Client: A tryptophan sits in a loop at the site I want to bind. The target is the yeast cell wall synthesis Kre9/Knh1-like N-terminal domain-containing protein from Mucorineae, possibly just one domain of it.

Target sequence: MKFSALAVAALATAASTVSATITLIQPWASTTWNAGQAGTVQWSSTEDLASKYCEVHLLTTVNQTVTFVANFTANGNLIPCTYTSANFHPLPDYPSGQYSIRMGPNGESTDTYAYSGQFPFVGTGSVAI

Starting minibinder, 63 residues: GTEVLEVRNADGSLKHRMEIPEDALSSDRARAETMRRLLEAGISPFEANEAIERELERLRRAA

Predicted starting complex, target first:
């Protein structure tokens, strides 16, 4: 019995799974977050994440590179991946600038995470980043 | 119909092209899916966001 190239092609088609499983809906460029207020994150997920918990990270842009600011889900505050929204309050007083969110299953590489667009954050920077 | 989303290097040269549906940026969900596809293609988050925002501006001007 020949081992056919069709079986390999089918497996390759199915290989693309992790970043396909979280779709970040908010925030985007039309979103503004304000220090001392709430930051809302909205997403959808696929059913293969039903038993998983997700991390939500805040990032900022430095020299055309997004860099880590904070893990909103630190210290065991993980969020079930199958939720569709989370509200982070109060937002620390970070400096004004362009920020973004990434989200994905705890313990997986951030290379596989979903990323939001960049959005303005308004703050005075009493909390350093 | 389809359109083409262009990803560019800092010097303005073309890095990557991706065929997208006409409505690929017409809603928050469609835009999020387009971002996901760019990341899967190995495009950095910064470059992907820049490409999406550039295309959104082009569409605004064309409207």
């Amino acid at each position: 019995m020949k081992f056919s190239a069709l079986a390999v092609a089918a497996l390759a088609t199915a290989a693309s799974t992790v970043s396909a499983t979280i779709t970040l809906i908010q925030p985007w460029a039309s979103t503004t977050w304000n220090a001392g207020q709430a930051g809302t994150v909205q997403w959808s997920s696929t059913e293969d994440l039903a038993s998983k918990y997700c991390e939500v990270h805040l990032l900022t842009t430095v020299n055309q590179t997004v860099t880590f600011v904070a893990n909103f889900t630190a210290n065991g505050n993980l969020i079930p991946c199958t939720y569709t929204s989370a509200n982070f309050h109060p937002l620390p007083d970070y400096p004004s600038g362009q920020y973004s969110i990434r989200m994905g299953p705890n313990g997986e590489s951030t290379d596989t995470y979903a990323y939001s667009g960049q959005f303005p954050f308004v703050g005075t920077g009493s909390v350093a980043i | 119909g389809t359109e083409v989303l262009e990803v560019r290097n800092a010097d303005g040269s073309l890095k990557h092209r991706m065929e997208i549906p006409e409505d690929a940026l017409s809603s928050d969900r469609a835009r999020a899916e387009t971002m996901r596809r760019l990341l899967e293609a190995g495009i950095s988050p910064f470059e992907a966001n820049e490409a999406i925002e550039r295309e959104l501006e082009r569409l605004r001007r064309a409207a």

Consultant: That tryptophan is target W28, and the binder's first helix meets it with R31 and M35. The second helix lies against target T61, Q64, V66, Y115 and Q118. None of these binders has been made or tested; structures and binding effects alike are computed. Each variant is compared with the parent, the best design so far.

Client: In the first helix, binder E33 grazes target T23 and binder R36 rests on target A20. Is E33W+R36H neutral for binding?

Consultant: No, it's predicted to be strongly detrimental. The variant has no reliable placement on the target. Tryptophan may be too bulky there, or histidine too short, but the two effects can't be separated.

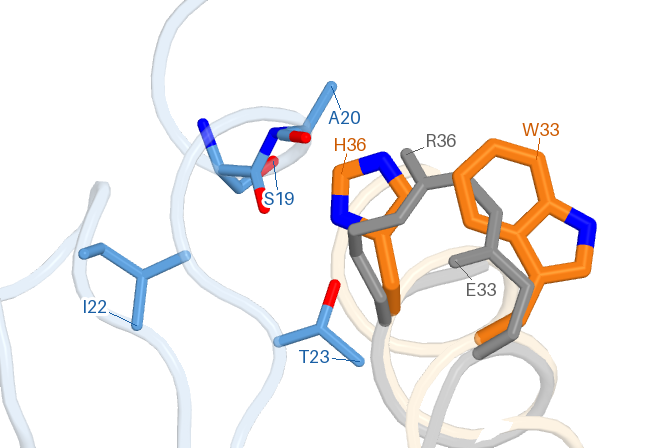
Binder E33W+R36H overlaid on the parent near target A20 and T23, with old side chains gray, new ones orange and target residues blue. These views use one predicted model apiece and draw its polar contacts as dashes; a bond that most other predictions lack is treated as absent in the text.

Client: Binder R31 lies against target W28, which I52 on the binder's second helix just reaches. Would R31M+I52Q make a poorer binder?

Consultant: Yes, a much poorer one is expected, with no dependable bound structure. Losing a charge or making a hydrophobic position polar could each disturb the tryptophan's surroundings.

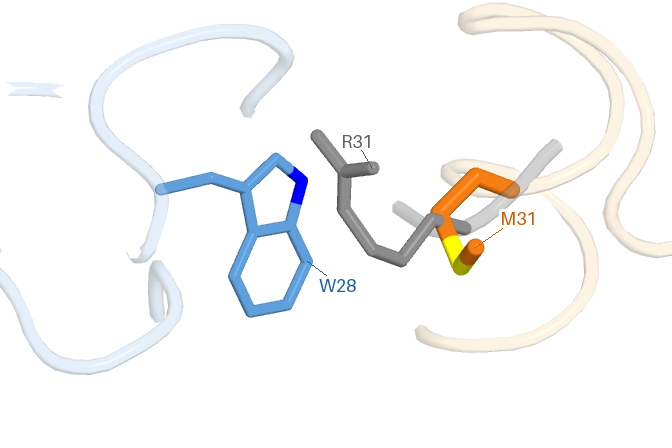
Binder R31M overlaid on the parent beside target W28.

Client: Binder N49, in the second helix, touches target Q118 and hydrogen-bonds to its backbone. Is binding gained or reduced with N49D?

Consultant: Sharply reduced, by prediction, and the new contacts are uncertain. Aspartate is about the same size but is charged and has no side-chain hydrogen-bond donor, so chemistry is a likelier cause than shape.

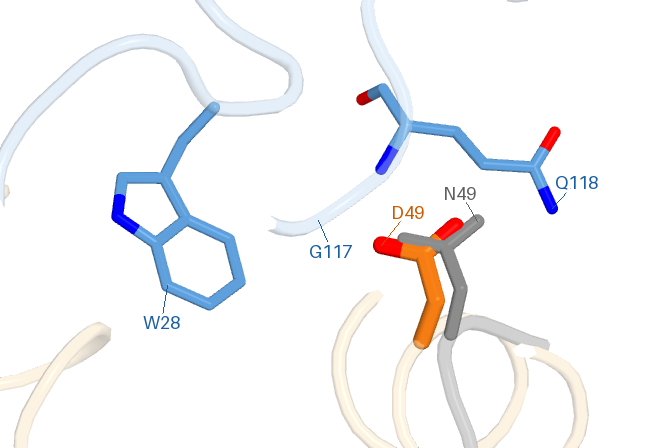
Binder N49D with target W28, G117 and Q118.

Client: Binder A10, in a loop, brushes target Q64, while P45 in the binder's second helix sits on target V66 and Y115. Which way, if any, would A10E+P45E move binding?

Consultant: Steeply downward in the predictions, with no clear docking arrangement. Glutamate probably suits that valine and aromatic ring poorly, though the loop replacement may contribute.

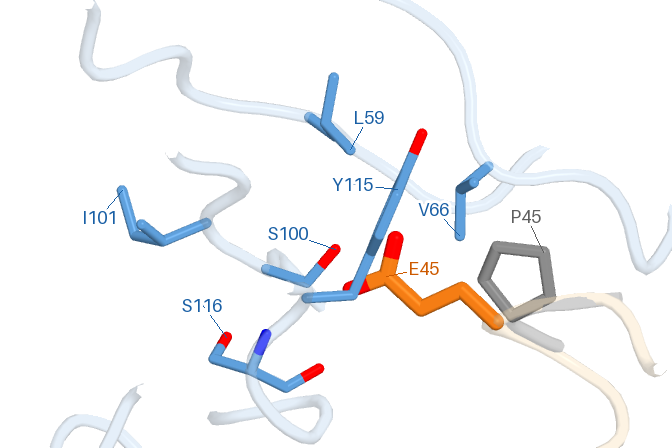
Binder P45E overlaid on the parent near target V66 and Y115.

Client: How would you rate R31K, at the binder arginine touching target W28: positive, negative or null for affinity?

Consultant: Negative, most likely, as it's predicted to fall below the parent. Lysine keeps the charge, and without a trustworthy bound structure the contacts don't explain the loss.

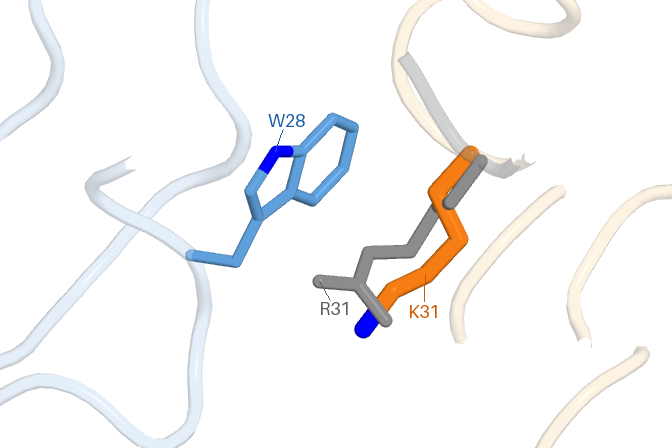
Binder R31K beside target W28.

Client: E33L+P45E changes the binder glutamate grazing target T23 and the proline on target V66 and Y115. Better, worse or a tie?

Consultant: Worse, by a wide predicted margin, and its placement is unresolved. Both variants containing P45E fare badly, which casts suspicion on that replacement without isolating it. The starting design remains the parent.

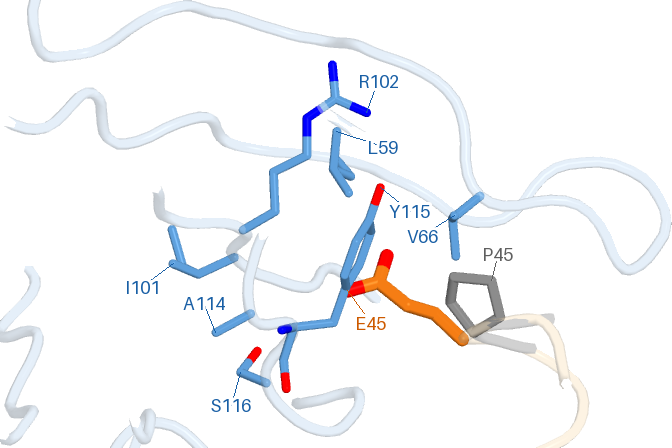
Binder P45E superimposed on the parent near target L59, V66 and Y115.

Client: Binder A32, in the first helix, lightly touches target T23, L24, I25 and W28. Binder F46, in the second, leans on target T61 and Q64. Is A32G+F46Y neutral?

Consultant: No, it's predicted to be highly beneficial, and it becomes the parent. G32 keeps those light contacts except I25, Y46 keeps both partners, and binder N49 now also meets target G117. Glycine may let the helix settle closer, and tyrosine's hydroxyl may suit its polar neighbors, but neither can be credited alone.

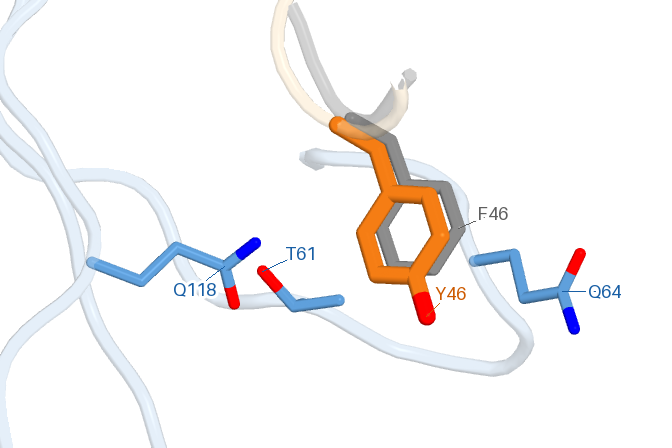
Binder F46Y with target T61, Q64 and Q118.

Client: Binder D28, in the first helix, rests against target I25. Suppose D28Q were present. Would binding suffer?

Consultant: Yes, severely, according to the predictions. No convincing complex emerges. The longer side chain may fit badly against that target strand.

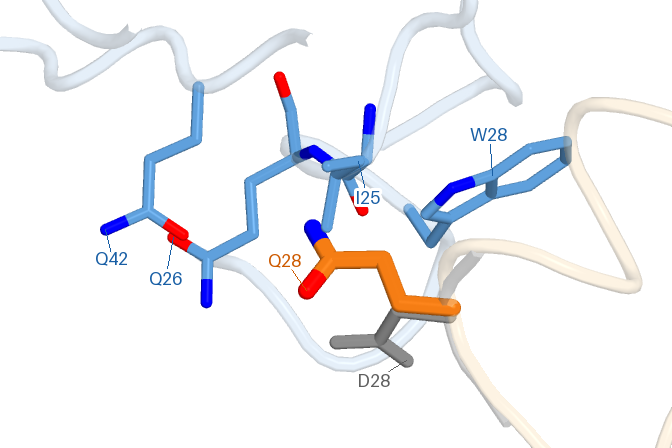
Binder D28Q overlaid on the parent near target I25, Q26 and W28.

Client: Binder R31 still lies on target W28. Is binding gained or reduced with R31K in this parent?

Consultant: Gained, as modelled, so K31 is carried forward. Lysine keeps the tryptophan contact, and binder D28 now touches target W28 too. The same replacement hurts the starting design, so its value depends on context. Perhaps A32G+F46Y seats the binder in a way that favors a slimmer side chain.

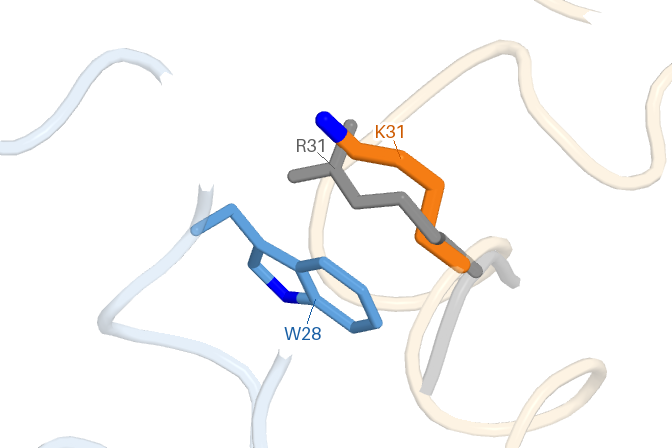
Binder R31K next to target W28.

Client: Binder N49 still touches target Q118 and bonds to its backbone. In what direction would N49D move binding now?

Consultant: Far downward, by prediction. D49 is modelled against target G117 and Q118 with a backbone hydrogen bond to Q118, so lost contacts don't explain it. Partly burying a negative charge may be the cost.

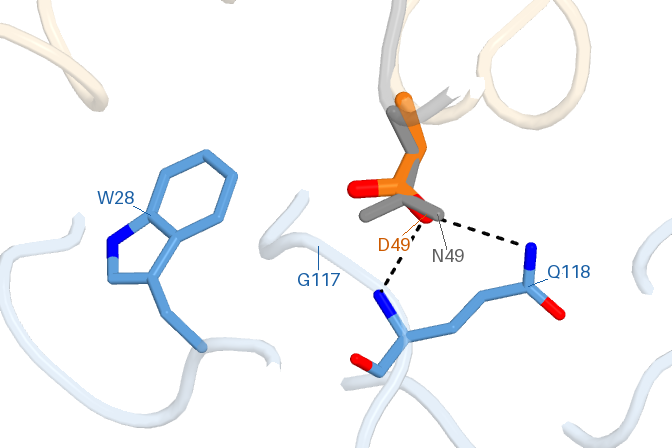
Binder N49D near target W28, G117 and Q118.

Client: Binder P45 covers target V66 and Y115, and binder Y46 covers target T61 and Q64. How does P45E+Y46L rate for affinity?

Consultant: Strongly negative is the expectation, with no settled binding position. Adding a charge and removing an aromatic ring may together undo the second helix's packing.

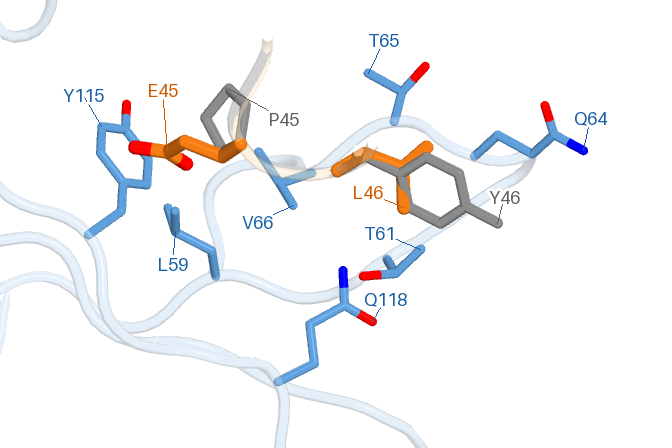
Binder P45E+Y46L overlaid on the parent near target T61, Q64, V66 and Y115.

Client: Binder D28 now touches target I25 and W28 and hydrogen-bonds to target Q26, while binder E33 rests on target T23. Would you tag D28Q+E33T better, worse or a tie?

Consultant: Much worse, as computed, and its contacts can't be assigned. D28Q is already unfavorable alone in an earlier parent, so this says little about threonine, although its branched side chain generally suits helices poorly.

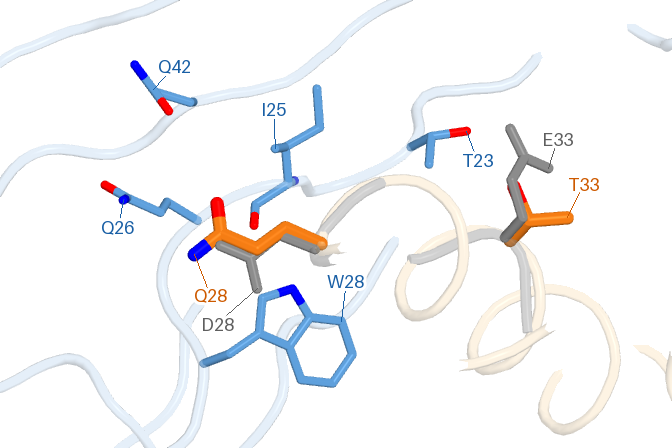
Binder D28Q+E33T with target T23, I25, Q26 and W28.

Client: D28N+S44T changes that same binder aspartate, along with a binder loop serine that has no lasting target contact. Is it neutral?

Consultant: No, it's predicted to be beneficial, and both replacements join the parent. N28 still touches target I25 and W28, but hydrogen-bonds to the I25 backbone in place of Q26. Asparagine offers a donor at aspartate's length, which plausibly suits that strand. An indirect contribution from binder T44 remains possible.

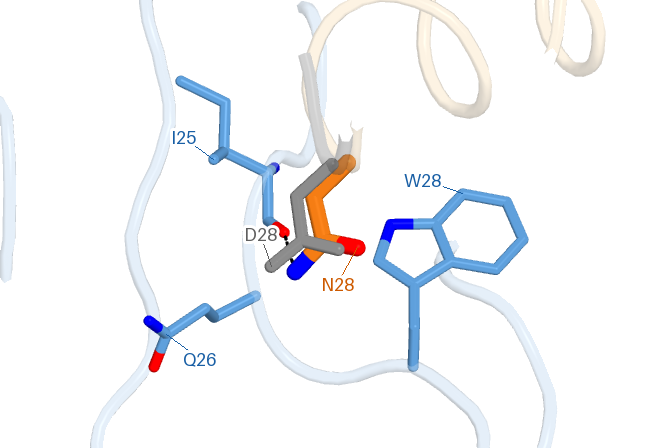
Binder D28N with target I25, Q26 and W28.

Client: Here binder E33 both touches and hydrogen-bonds to target T23, and binder I52 sits against target W28. Would E33D+I52A give a poorer binder?

Consultant: Yes, a far poorer one in the predictions, with no secure placement. Both side chains shrink, so aspartate may fall short of the threonine and alanine may leave a gap beside the tryptophan.

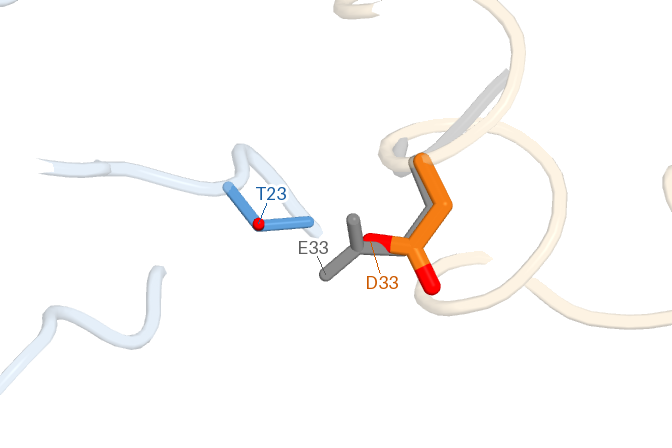
Binder E33D overlaid on the parent beside target T23.

Client: Binder Y46 lies across target T61 and Q64. Is binding gained or reduced with Y46T?

Consultant: Greatly reduced, by prediction, leaving the bound arrangement in doubt. This single replacement shows that the position matters. Threonine probably can't span the surface the ring covers.

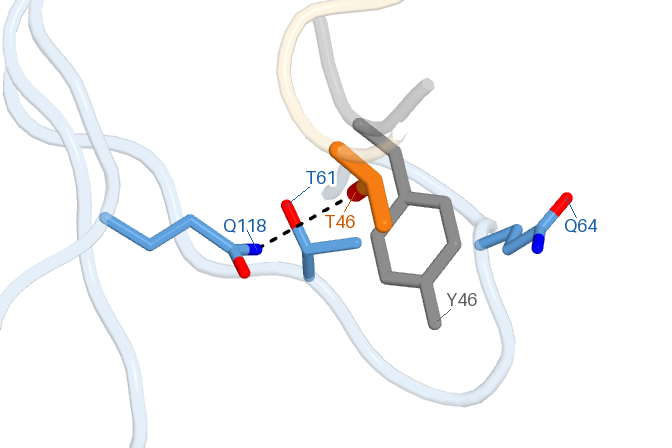
Binder Y46T with target T61, Q64 and Q118.

Client: Binder N28 touches target I25 and W28 and bonds to the I25 backbone, and binder M35 bridges target W28 and Y115. Which way would N28Q+M35F move binding?

Consultant: Well downward, as modelled, with no credible complex. Glutamine may overshoot the backbone bond, and rigid phenylalanine may not fit where methionine bends between two rings.

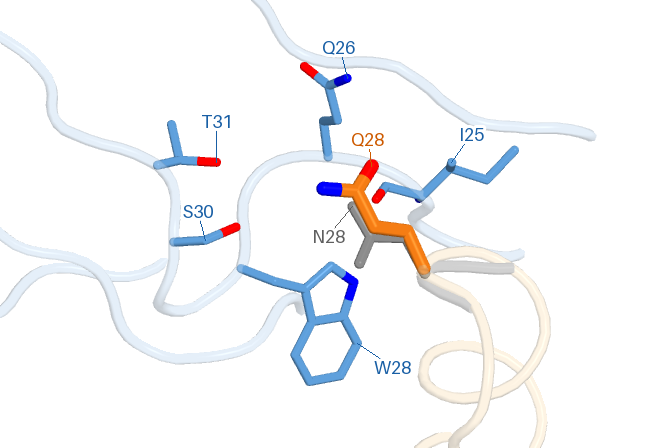
Binder N28Q overlaid on the parent near target I25, Q26 and W28.

Client: Which design comes out best overall?

Consultant: The one carrying D28N+R31K+A32G+S44T+F46Y. It's predicted to be far better than the start, and its interface is modelled with confidence.

Final sequence: GTEVLEVRNADGSLKHRMEIPEDALSSNRAKGETMRRLLEAGITPYEANEAIERELERLRRAA

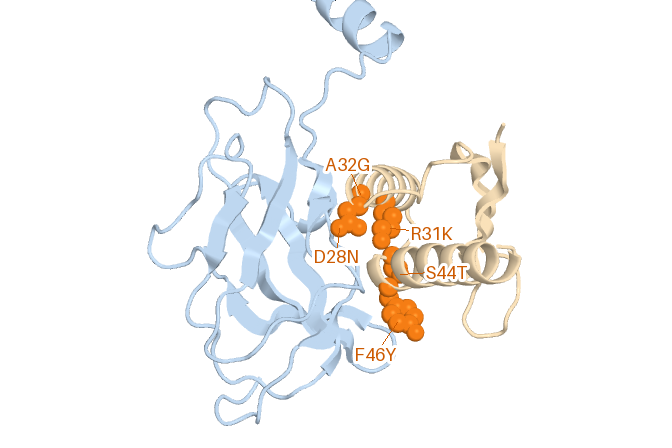
The whole final complex, with the target pale blue, the binder pale orange and side chains that differ from the start as orange spheres.

Client: So what does this target want from a binder?

Consultant: The predictions favor surrounding target W28 with flexible or aliphatic side chains, here binder K31, M35 and I52. Lysine beats arginine only in the design with G32 and Y46. Along the neighboring strand they favor a short amide at binder 28 for the backbone of target I25. The best design also keeps long polar side chains there, with binder E33 bonding to target T23, binder R29 bonding to target S44, and binder R36 resting on target T21.

Across the site, they favor nonpolar cover for target Y115 from binder M35, L39 and P45, an aromatic ring at binder 46 against target T61 and Q64, and a neutral amide at binder 49 for the backbone of target Q118.

The clearest things to avoid in the binder are aspartate at 49, glutamine at 28 and threonine at 46, each predicted to hurt alone. Glutamate at 45, replacing E33, and small or polar residues at 52 also look unfavorable, though that evidence comes only from paired replacements.